# Holding a Strand Edge and a Greasy Face: Minibinder Problems on a Bacterial DUF4143 Protein

How does a small protein grip a surface that is part polar and part greasy? The target, a DUF4143 domain-containing protein from Bacteria, poses that problem. One of its strands offers backbone groups that need hydrogen-bond partners, while nearby strand and helix residues present nonpolar side chains that need close, water-excluding cover. The binder is a 75-residue minibinder. All structures and outcomes below come from computation; nothing has been measured.

Target: MIISLNNGKWGAIEVKTGSRQIEEAAANLLKLKNKINKDKMGPPSFLMVITGGKYAYSRPDGVCVVPLSCLKP

Starting binder: HDHFKFSDFEKDPEAFFERLAADIASKVPPSKRERARREFRRRFDRVIRAGGIPSESMFLRITLIAAAVIAKYAN

Co-folded model of the target and the binder:
């Protein structure tokens, strides 16, 4: 899911139900970053994996892991 | 790889709803599509009602709601 904001800023979200899929989702987001960064859009404002896990954390590669519980109404 | 723009949300929030609802439907099992769409409609409308004029904050919240609905109803 690619998200474009005003001023040419963008971000991307991957959704995975299992925490074991986080590595694959993060790899996909980084691949997307390299592909889009070669276009006019520049680096992303965020790269995010939504999970069924418990804890939010930032990966060393810049991908944020966000549990569903952080997104509740 | 679906692409969602704030400018499309700002221009026509209802058309934007339909595009995002279609993306949700493509990522959930057929048996759960009606429930997922109904929950997304309810939460989308709640954000619109609370926020008034379309904003980037509102747009981001709606995209995160869509992701949450996908995660809740996916296999």
């Amino acid at each position: 899911m690619i998200i474009s904001l005003n001023n040419g800023k963008w971000g991307a979200i991957e959704v995975k139900t299992g925490s074991r899929q986080i590595e694959e989702a993060a790899a996909n987001l980084l691949k997307l970053k390299n592909k889009i960064n070669k276009d006019k859009m520049g680096p992303p404002s965020f790269l995010m994996v939504i999970t069924g896990g418990k804890y939010a954390y930032s990966r060393p590669d810049g991908v944020c892991v966000v549990p569903l519980s952080c997104l509740k109404p | 790889h679906d692409h969602f723009k704030f400018s499309d949300f700002e221009k026509d929030p209802e058309a934007f709803f339909e595009r995002l609802a279609a993306d949700i439907a493509s990522k959930v099992p057929p048996s759960k599509r009606e429930r997922a769409r109904r929950e997304f409609r309810r939460r989308f409308d709640r954000v619109i009602r609370a926020g008034g004029i379309p904003s980037e904050s509102m747009f981001l919240r709606i995209t995160l709601i869509a992701a949450a609905v996908i995660a809740k109803y996916a296999n």

In the starting model, the binder's first strand pairs backbone to backbone with the target's Ile2 and Ser4. Its fourth helix lays Phe59, Leu60, Leu64 and Ile70 over the target's Ile3, Leu5, Phe46, Met48 and Val15. This is the first incumbent. Every replacement is made in the binder.

## Trial 1: Phe4 to Ile, Leu64 to Trp

Q: Compare the variant carrying Phe4 to Ile and Leu64 to Trp with the incumbent: which binds the target more tightly?

A: The incumbent, by a clear predicted margin, so it stays. Its Phe4 packs on the target's Met1 and its Leu64 on Met48. Neither new side chain is placed confidently. Possibly Trp is too bulky for Leu64's place, but the pair cannot be separated.

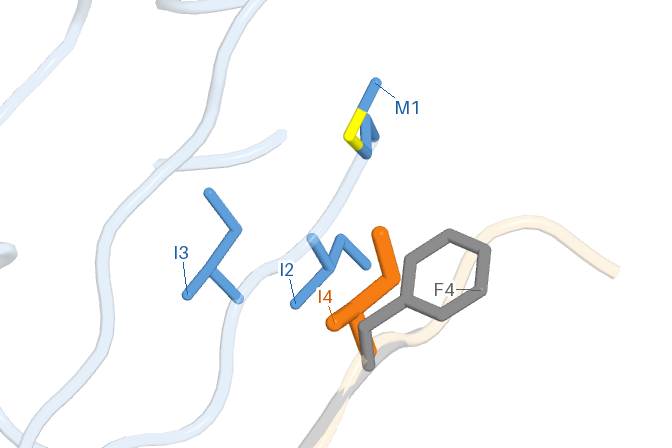
Phe4 to Ile, with the old side chain gray, the new one orange and the target's Met1, Ile2 and Ile3 blue. The close-ups each come from a single predicted structure, whose polar contacts are dashed; the description keeps to bonds found in a majority of the models.

## Trial 2: Asp2 to Glu, Phe59 to His

Q: Is the effect of Asp2 to Glu plus Phe59 to His on affinity positive, negative, or null?

A: Negative, the prediction says, and plainly so; the incumbent stays. Asp2 bonds through its backbone to the target's Ile2, and Phe59 packs on Ile3 and Leu5. The new contacts are uncertain, but His is more polar than Phe and probably suits those two nonpolar residues less well.

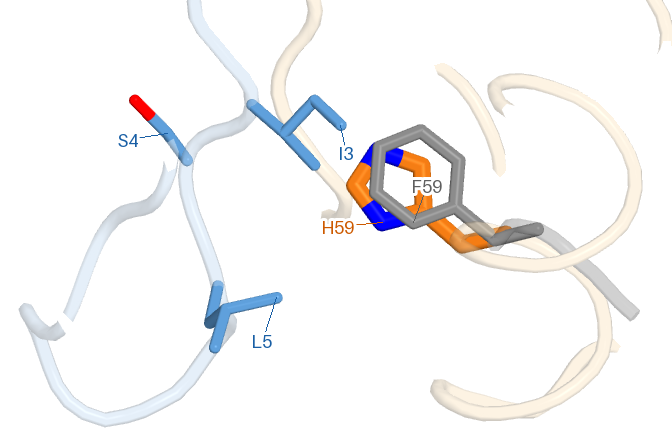
Phe59 to His, near the target's Ile3, Ser4 and Leu5.

## Trial 3: Phe4 to Tyr, Ile70 to Pro

Q: Do Phe4 to Tyr and Ile70 to Pro cost us anything in binding to the target?

A: Yes, a clear loss is predicted, and the incumbent stays. Tyr4 keeps Phe4's packing on the target's Met1 and its backbone bonds to Ile2 and Ser4. Pro70 loses Ile70's contact with Val15. Nearby, Leu60 leaves Leu5 and Ala71 leaves Leu68, though Leu64 gains Ile13 and Ala67 gains Met1. Proline fits poorly within a helix, which may explain the shift.

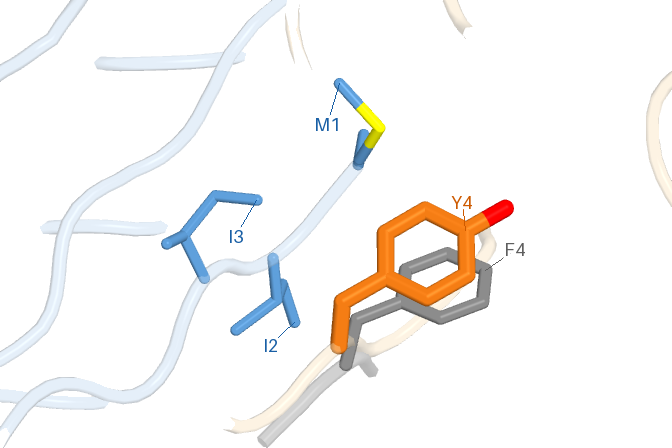
Phe4 to Tyr, beside the target's Met1, Ile2 and Ile3.

## Trial 4: Arg43 to Gln, Glu56 to Phe, Leu60 to Tyr

Q: Would swapping the incumbent for the variant with Arg43 to Gln, Glu56 to Phe and Leu60 to Tyr improve our hit against the target?

A: No, a large setback is predicted; the incumbent stays. Arg43 packs on the target's Pro73, Glu56 bonds to the backbone of Asn6, and Leu60 packs on Leu5 and Phe46. The replacements have no reliable placement. Phe56 cannot supply a side-chain hydrogen bond, a likely part of the loss.

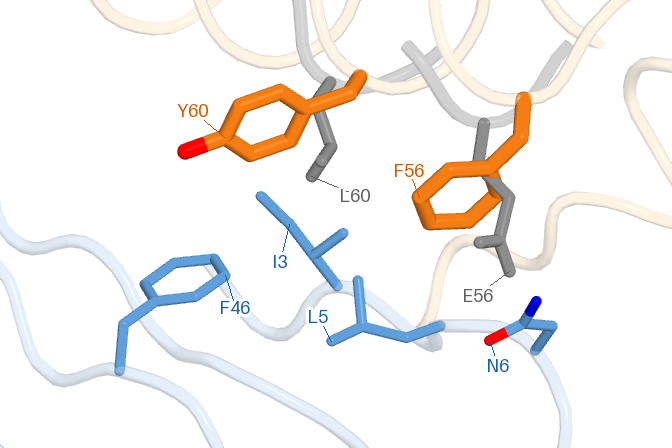
Glu56 to Phe and Leu60 to Tyr, with the target's Ile3, Leu5, Asn6 and Phe46.

## Trial 5: His3 to Tyr, Lys5 to Glu, Ala68 to Glu

Q: Weaker or stronger: the binder with His3 to Tyr, Lys5 to Glu and Ala68 to Glu?

A: Much weaker, by prediction, so the incumbent stays. His3 packs on the target's Ile2 and hydrogen-bonds to Ser4; Lys5 packs on Ser4; Ala68 only grazes Leu68. The new poses are unclear. One plausible cost is a charged Glu68 facing nonpolar Leu68.

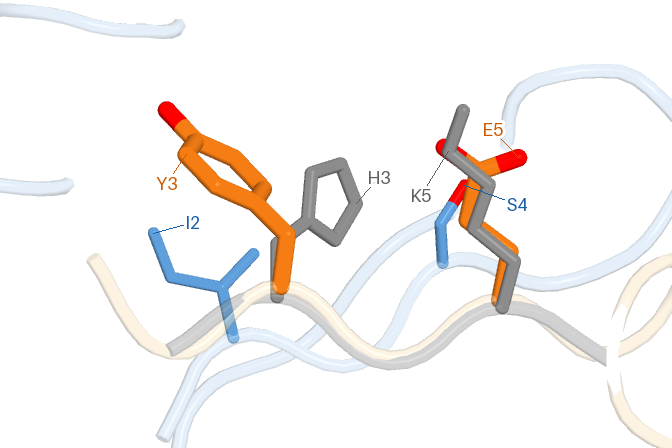
His3 to Tyr and Lys5 to Glu, near the target's Ile2 and Ser4.

## Trial 6: Phe59 to His, Ile70 to Leu

Q: Compare the variant carrying Phe59 to His and Ile70 to Leu with the incumbent: which binds the target more tightly?

A: The incumbent, with a large predicted advantage; it stays. Phe59 covers the target's Ile3 and Leu5, while Ile70 covers Val15. No trustworthy contacts are available for either newcomer. His59 again brings polarity to a nonpolar patch, which may hurt; Leu70's share is unknown.

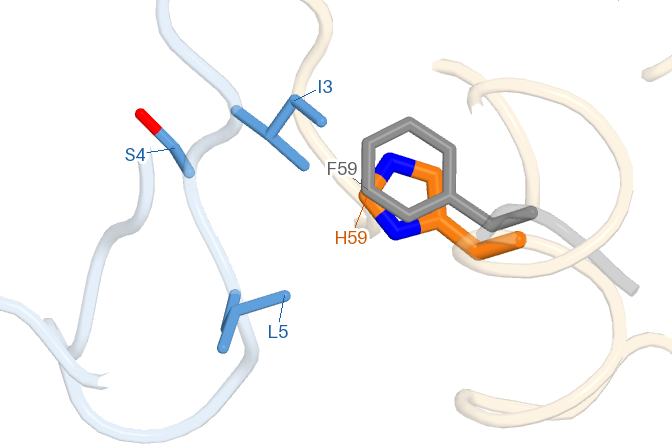
Phe59 to His, in a second pairing, with the target's Ile3, Ser4 and Leu5.

## Trial 7: Phe4 to Met, Arg43 to His, Leu60 to Gln

Q: Is the effect of Phe4 to Met, Arg43 to His and Leu60 to Gln on affinity positive, negative, or null?

A: Negative, and strongly so in the prediction; the incumbent stays. Three contacts are put at risk: Phe4 on the target's Met1, Arg43 on Pro73, and Leu60 on Leu5 and Phe46. The modelled replacements are too uncertain to read. Polar Gln60 is probably a poor partner for Leu5 and Phe46.

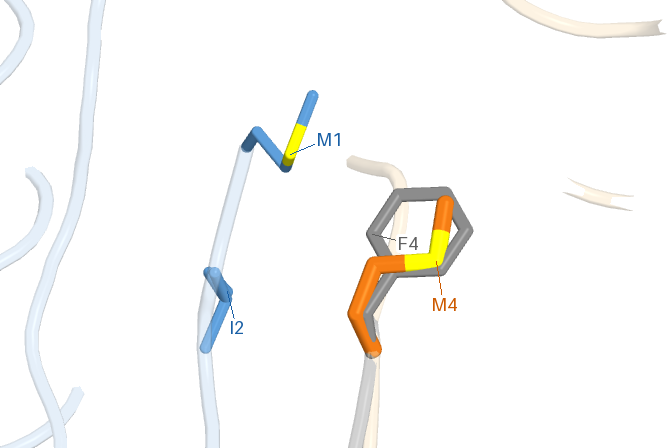
Phe4 to Met, beside the target's Met1 and Ile2.

## Trial 8: Phe6 to Tyr, Phe59 to Val

Q: Do Phe6 to Tyr and Phe59 to Val cost us anything in binding to the target?

A: Yes, binding is predicted to drop clearly, and the incumbent stays. Phe6 packs on the target's Asn6 while its backbone bonds to Ser4; Phe59 packs on Ile3 and Leu5. The new contacts are unresolved. Val59 stays nonpolar but is much smaller than Phe, so it may cover less.

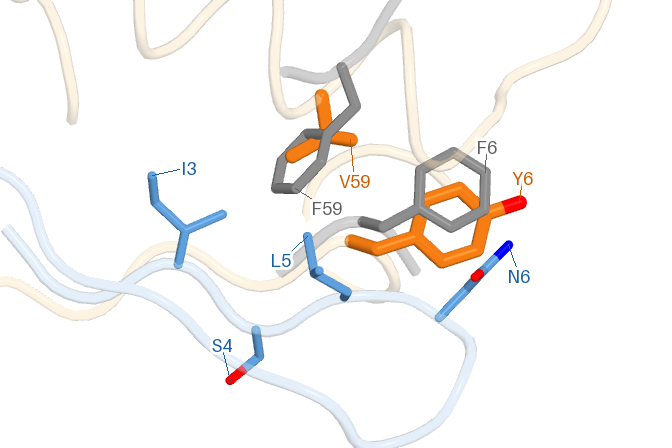
Phe6 to Tyr and Phe59 to Val, near the target's Ile3, Ser4, Leu5 and Asn6.

## Trial 9: Lys5 to Glu, Glu56 to Phe, Leu60 to Phe

Q: Would swapping the incumbent for the variant with Lys5 to Glu, Glu56 to Phe and Leu60 to Phe improve our hit against the target?

A: No, the prediction is a large setback, and the incumbent stays. Lys5 packs on the target's Ser4, Glu56 bonds to Asn6's backbone, and Leu60 packs on Leu5 and Phe46. The altered side chains cannot be placed with confidence. Phe60 remains nonpolar, so lost polarity at position 56 is one candidate cause.

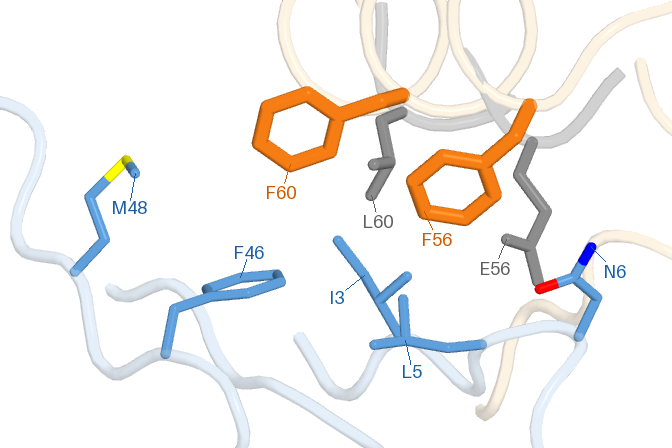
Glu56 to Phe and Leu60 to Phe, with the target's Ile3, Leu5, Asn6, Phe46 and Met48.

## Trial 10: Phe6 to Ile, Glu56 to Ile, Ala68 to Val

Q: Weaker or stronger: the binder with Phe6 to Ile, Glu56 to Ile and Ala68 to Val?

A: Much weaker, as modelled; the incumbent stays. Phe6 and Glu56 both meet the target's Asn6, and Ala68 lies at the fringe of Leu68. What the replacements touch is unclear. Ile56, like Phe56 before it, cannot make Glu56's side-chain hydrogen bond, which may matter here.

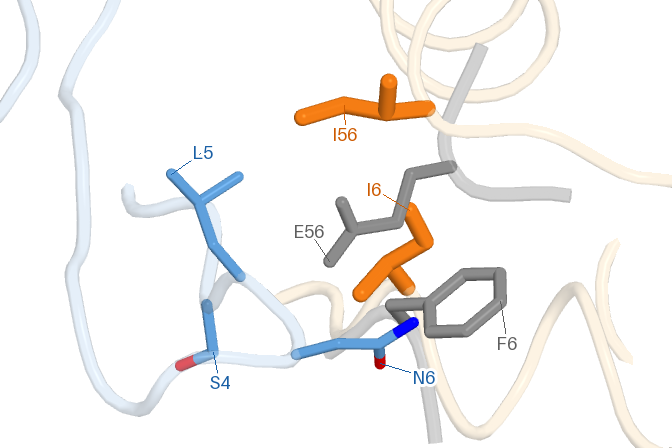
Phe6 to Ile and Glu56 to Ile, near the target's Ser4, Leu5 and Asn6.

## Trial 11: Phe6 to Val, Thr63 to Met, Lys72 to Glu

Q: Compare the variant carrying Phe6 to Val, Thr63 to Met and Lys72 to Glu with the incumbent: which binds the target more tightly?

A: The variant, by a clear predicted margin. All three replacements are carried forward. Val6 keeps the backbone bond to the target's Ser4 and packs on Leu5 as well as Asn6. Met63 adds Met1 to Thr63's contact with Ile3, probably because it is longer and less polar. Glu72 grazes Leu68 and Lys72. Elsewhere, Glu56 gains packing on Leu5 and a bond to Asn6's side chain, and Asn75 bonds to Thr17. The shares of credit are unknown.

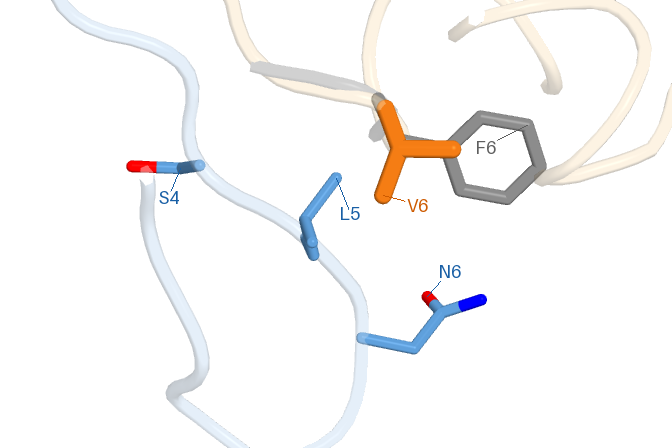
Phe6 to Val, with the target's Ser4, Leu5 and Asn6.

## Trial 12: Lys5 to Ser, Phe59 to Pro

Q: Is the effect of Lys5 to Ser plus Phe59 to Pro on affinity positive, negative, or null?

A: Negative, with a plain predicted loss; the incumbent stays. Ser5 has only slight contact with the target's Ile3 and Ser4. Pro59 keeps a trace of Ile3 and loses Leu5, likely in part because it is smaller than Phe. Arg43 also loses Pro73 and its bond to Leu71's backbone, and Glu56 loses Leu5. New contacts from Val6 to Ile3 and Glu10 to Asn6 do not offset this.

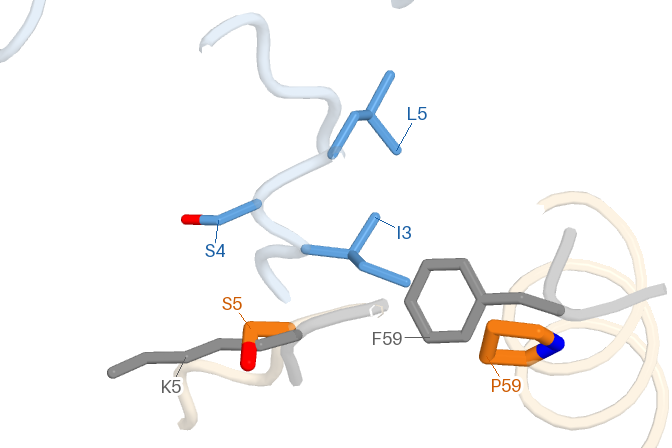
Phe59 to Pro and Lys5 to Ser, near the target's Ile3, Ser4 and Leu5.

## Trial 13: His1 to Asn, Gly51 to Ala, Ala74 to Met

Q: Do His1 to Asn, Gly51 to Ala and Ala74 to Met cost us anything in binding to the target?

A: No, a clear gain is predicted, and all three are carried forward. Positions 1 and 51 have no lasting target contact before or after. Ala74 merely brushes the target's Thr17, whereas Met74 packs on Val15 and Thr17, as its greater length would allow. Asp2's side chain also gains a bond to Met1's backbone. Met74 is the likeliest contributor, though it is not tested alone.

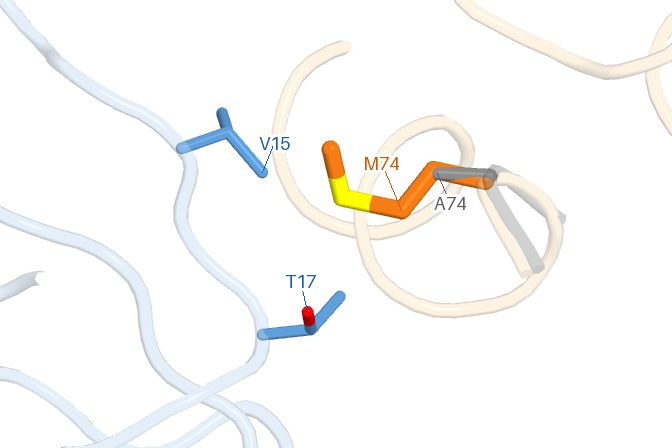
Ala74 to Met, beside the target's Val15 and Thr17.

## Trial 14: Ala68 to Leu, Asn75 to Asp

Q: Would swapping the incumbent for the variant with Ala68 to Leu and Asn75 to Asp improve our hit against the target?

A: No, a large setback is predicted; the incumbent stays. Leu68 packs on the target's Leu68 and Leu71, where Ala68 meets only Leu71. Asp75 keeps its packing on Thr17 but loses Asn75's hydrogen bond. Met74 gains Lys16, yet Arg43 loses both Leu71 and Pro73, and Leu60 loses Phe46. The bulk of Leu68 may push neighbors out of place.

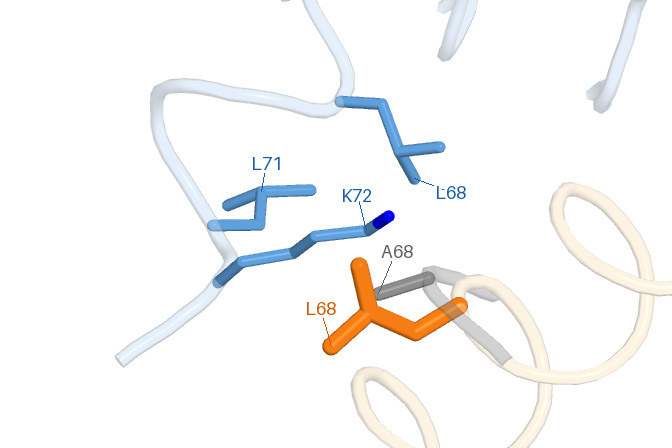
Ala68 to Leu, with the target's Leu68, Leu71 and Lys72.

## Trial 15: Asp2 to Tyr, His3 to Ser, Glu10 to Ser

Q: Weaker or stronger: the binder with Asp2 to Tyr, His3 to Ser and Glu10 to Ser?

A: Weaker, clearly so by prediction, and the incumbent stays. Tyr2 keeps the backbone bond to the target's Ile2 but loses Asp2's packing on Met1 and side-chain bond to its backbone. Ser3 retains His3's contacts with Ile2 and Ser4. Ser10 loses a faint touch on Asn6. The lost Met1 contacts are the most visible change.

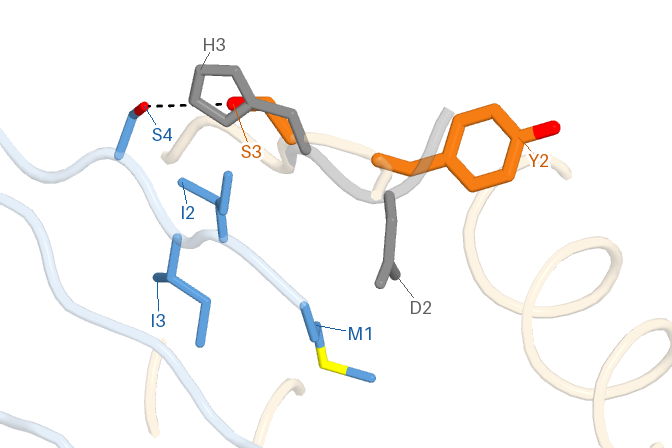
His3 to Ser and Asp2 to Tyr, near the target's Met1, Ile2, Ile3 and Ser4.

## Trial 16: His3 to Asn, Val6 to Asn, Met74 to Glu

Q: Compare the variant carrying His3 to Asn, Val6 to Asn and Met74 to Glu with the incumbent: which binds the target more tightly?

A: The incumbent, by a large predicted margin; it stays. Val6 packs on the target's Leu5 and Asn6, Met74 on Val15 and Thr17, and His3 on Ile2. The new arrangement is not reliably modelled. Polar Asn6 and charged Glu74 both replace nonpolar side chains, a probable cost beside Leu5 and Val15.

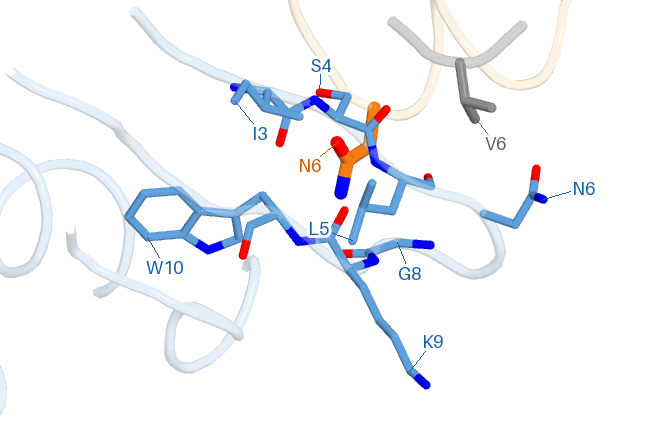
Val6 to Asn, laid onto the earlier design's pose, with the target's Ile3, Ser4, Leu5, Asn6, Gly8, Lys9 and Trp10.

## Trial 17: Asp2 to Met, Ile70 to Met, Glu72 to Ser

Q: Is the effect of Asp2 to Met, Ile70 to Met and Glu72 to Ser on affinity positive, negative, or null?

A: Negative, a plain loss in the prediction; the incumbent stays. Met70 keeps the target's Val15 and adds Met1, and Asn1 gains Ile2. Met2, however, keeps only the backbone bond to Ile2, losing Asp2's contacts with Met1. Ser72 still grazes Leu68 and Lys72, but without Glu's negative charge near that lysine, a possible further cost.

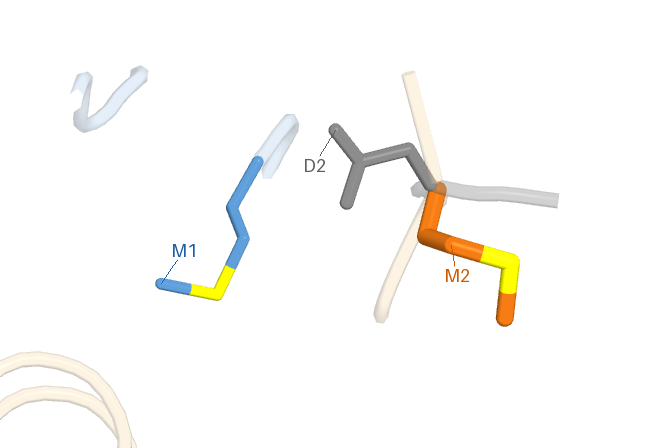
Asp2 to Met, beside the target's Met1.

## Trial 18: Val6 to Phe, Asp23 to Leu, Met63 to Thr

Q: Do Val6 to Phe, Asp23 to Leu and Met63 to Thr cost us anything in binding to the target?

A: Yes, a clear loss is predicted, and the incumbent stays. Phe6 keeps the backbone bond to the target's Ser4 but loses Leu5. Thr63, shorter than Met, loses Met1. Leu23 does pack on Met1, where Asp23 only skims it. Asp2 loses its side-chain contacts with Met1, and Glu56 its bond to Asn6's side chain. The losses seem to outweigh Leu23's gain.

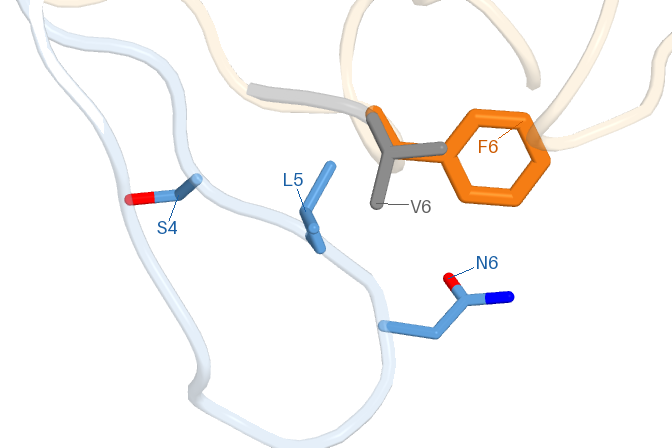
Val6 to Phe, with the target's Ser4, Leu5 and Asn6.

## Trial 19: Lys5 to Asp, Asp23 to Tyr

Q: Would swapping the incumbent for the variant with Lys5 to Asp and Asp23 to Tyr improve our hit against the target?

A: Yes, a clear improvement is predicted, and both replacements are carried forward. Asp5 still packs on the target's Ser4. Tyr23 packs on Met1, plausibly because its large aromatic ring offers more surface than Asp. Asp2's side chain loses its bond to Met1's backbone, so the gain comes despite that. The two effects are not separated.

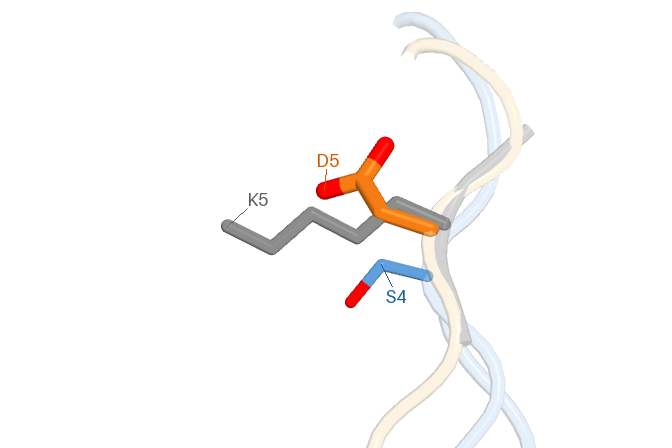
Lys5 to Asp, near the target's Ser4.

## The best design

The trial 19 variant is the overall best, and its predicted binding is far stronger than the starting design's. It carries Asn1, Asp5, Val6, Tyr23, Ala51, Met63, Glu72 and Met74, and its interface is modelled with confidence.

Final binder: NDHFDVSDFEKDPEAFFERLAAYIASKVPPSKRERARREFRRRFDRVIRAAGIPSESMFLRIMLIAAAVIAEYMN

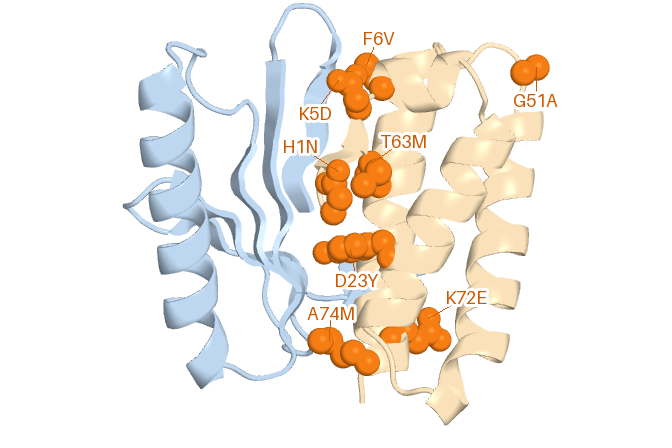
The whole final complex, with the target pale blue, the binder pale orange and the side chains that differ from the start shown as orange spheres.

## What this target wants from a binder

The predictions favor a first strand that keeps its backbone bonds to the target's Ile2 and Ser4, with Phe4 on Met1. Position 6 does best as Val, touching Leu5 and Asn6; Tyr, Ile, Asn and a return to Phe all sit in losing combinations. Position 5 is unsettled: Asp appears in a gain, Glu and Ser only in losses.

On the fourth helix, they favor large nonpolar side chains facing the target's nonpolar residues: Phe59 for Ile3 and Leu5, Leu60 for Leu5 and Phe46, Leu64 for Met48, and Ile70 for Val15. Every replacement tried at these four positions comes with a loss, always in company. Met63 and Met74 extend the cover, and Tyr23 adds to it from the second helix.

Polar partners matter at the edges. Glu56 serves Asn6, Arg43 reaches Leu71's backbone and Pro73, and Asn75 bonds to Thr17. Ala68 is best left small, since Glu, Val and Leu there all accompany large losses. The things to avoid are polar or charged side chains against the nonpolar patch, proline in the fourth helix, and nonpolar side chains at position 56. Because replacements were always combined, these are leanings, not proven rules.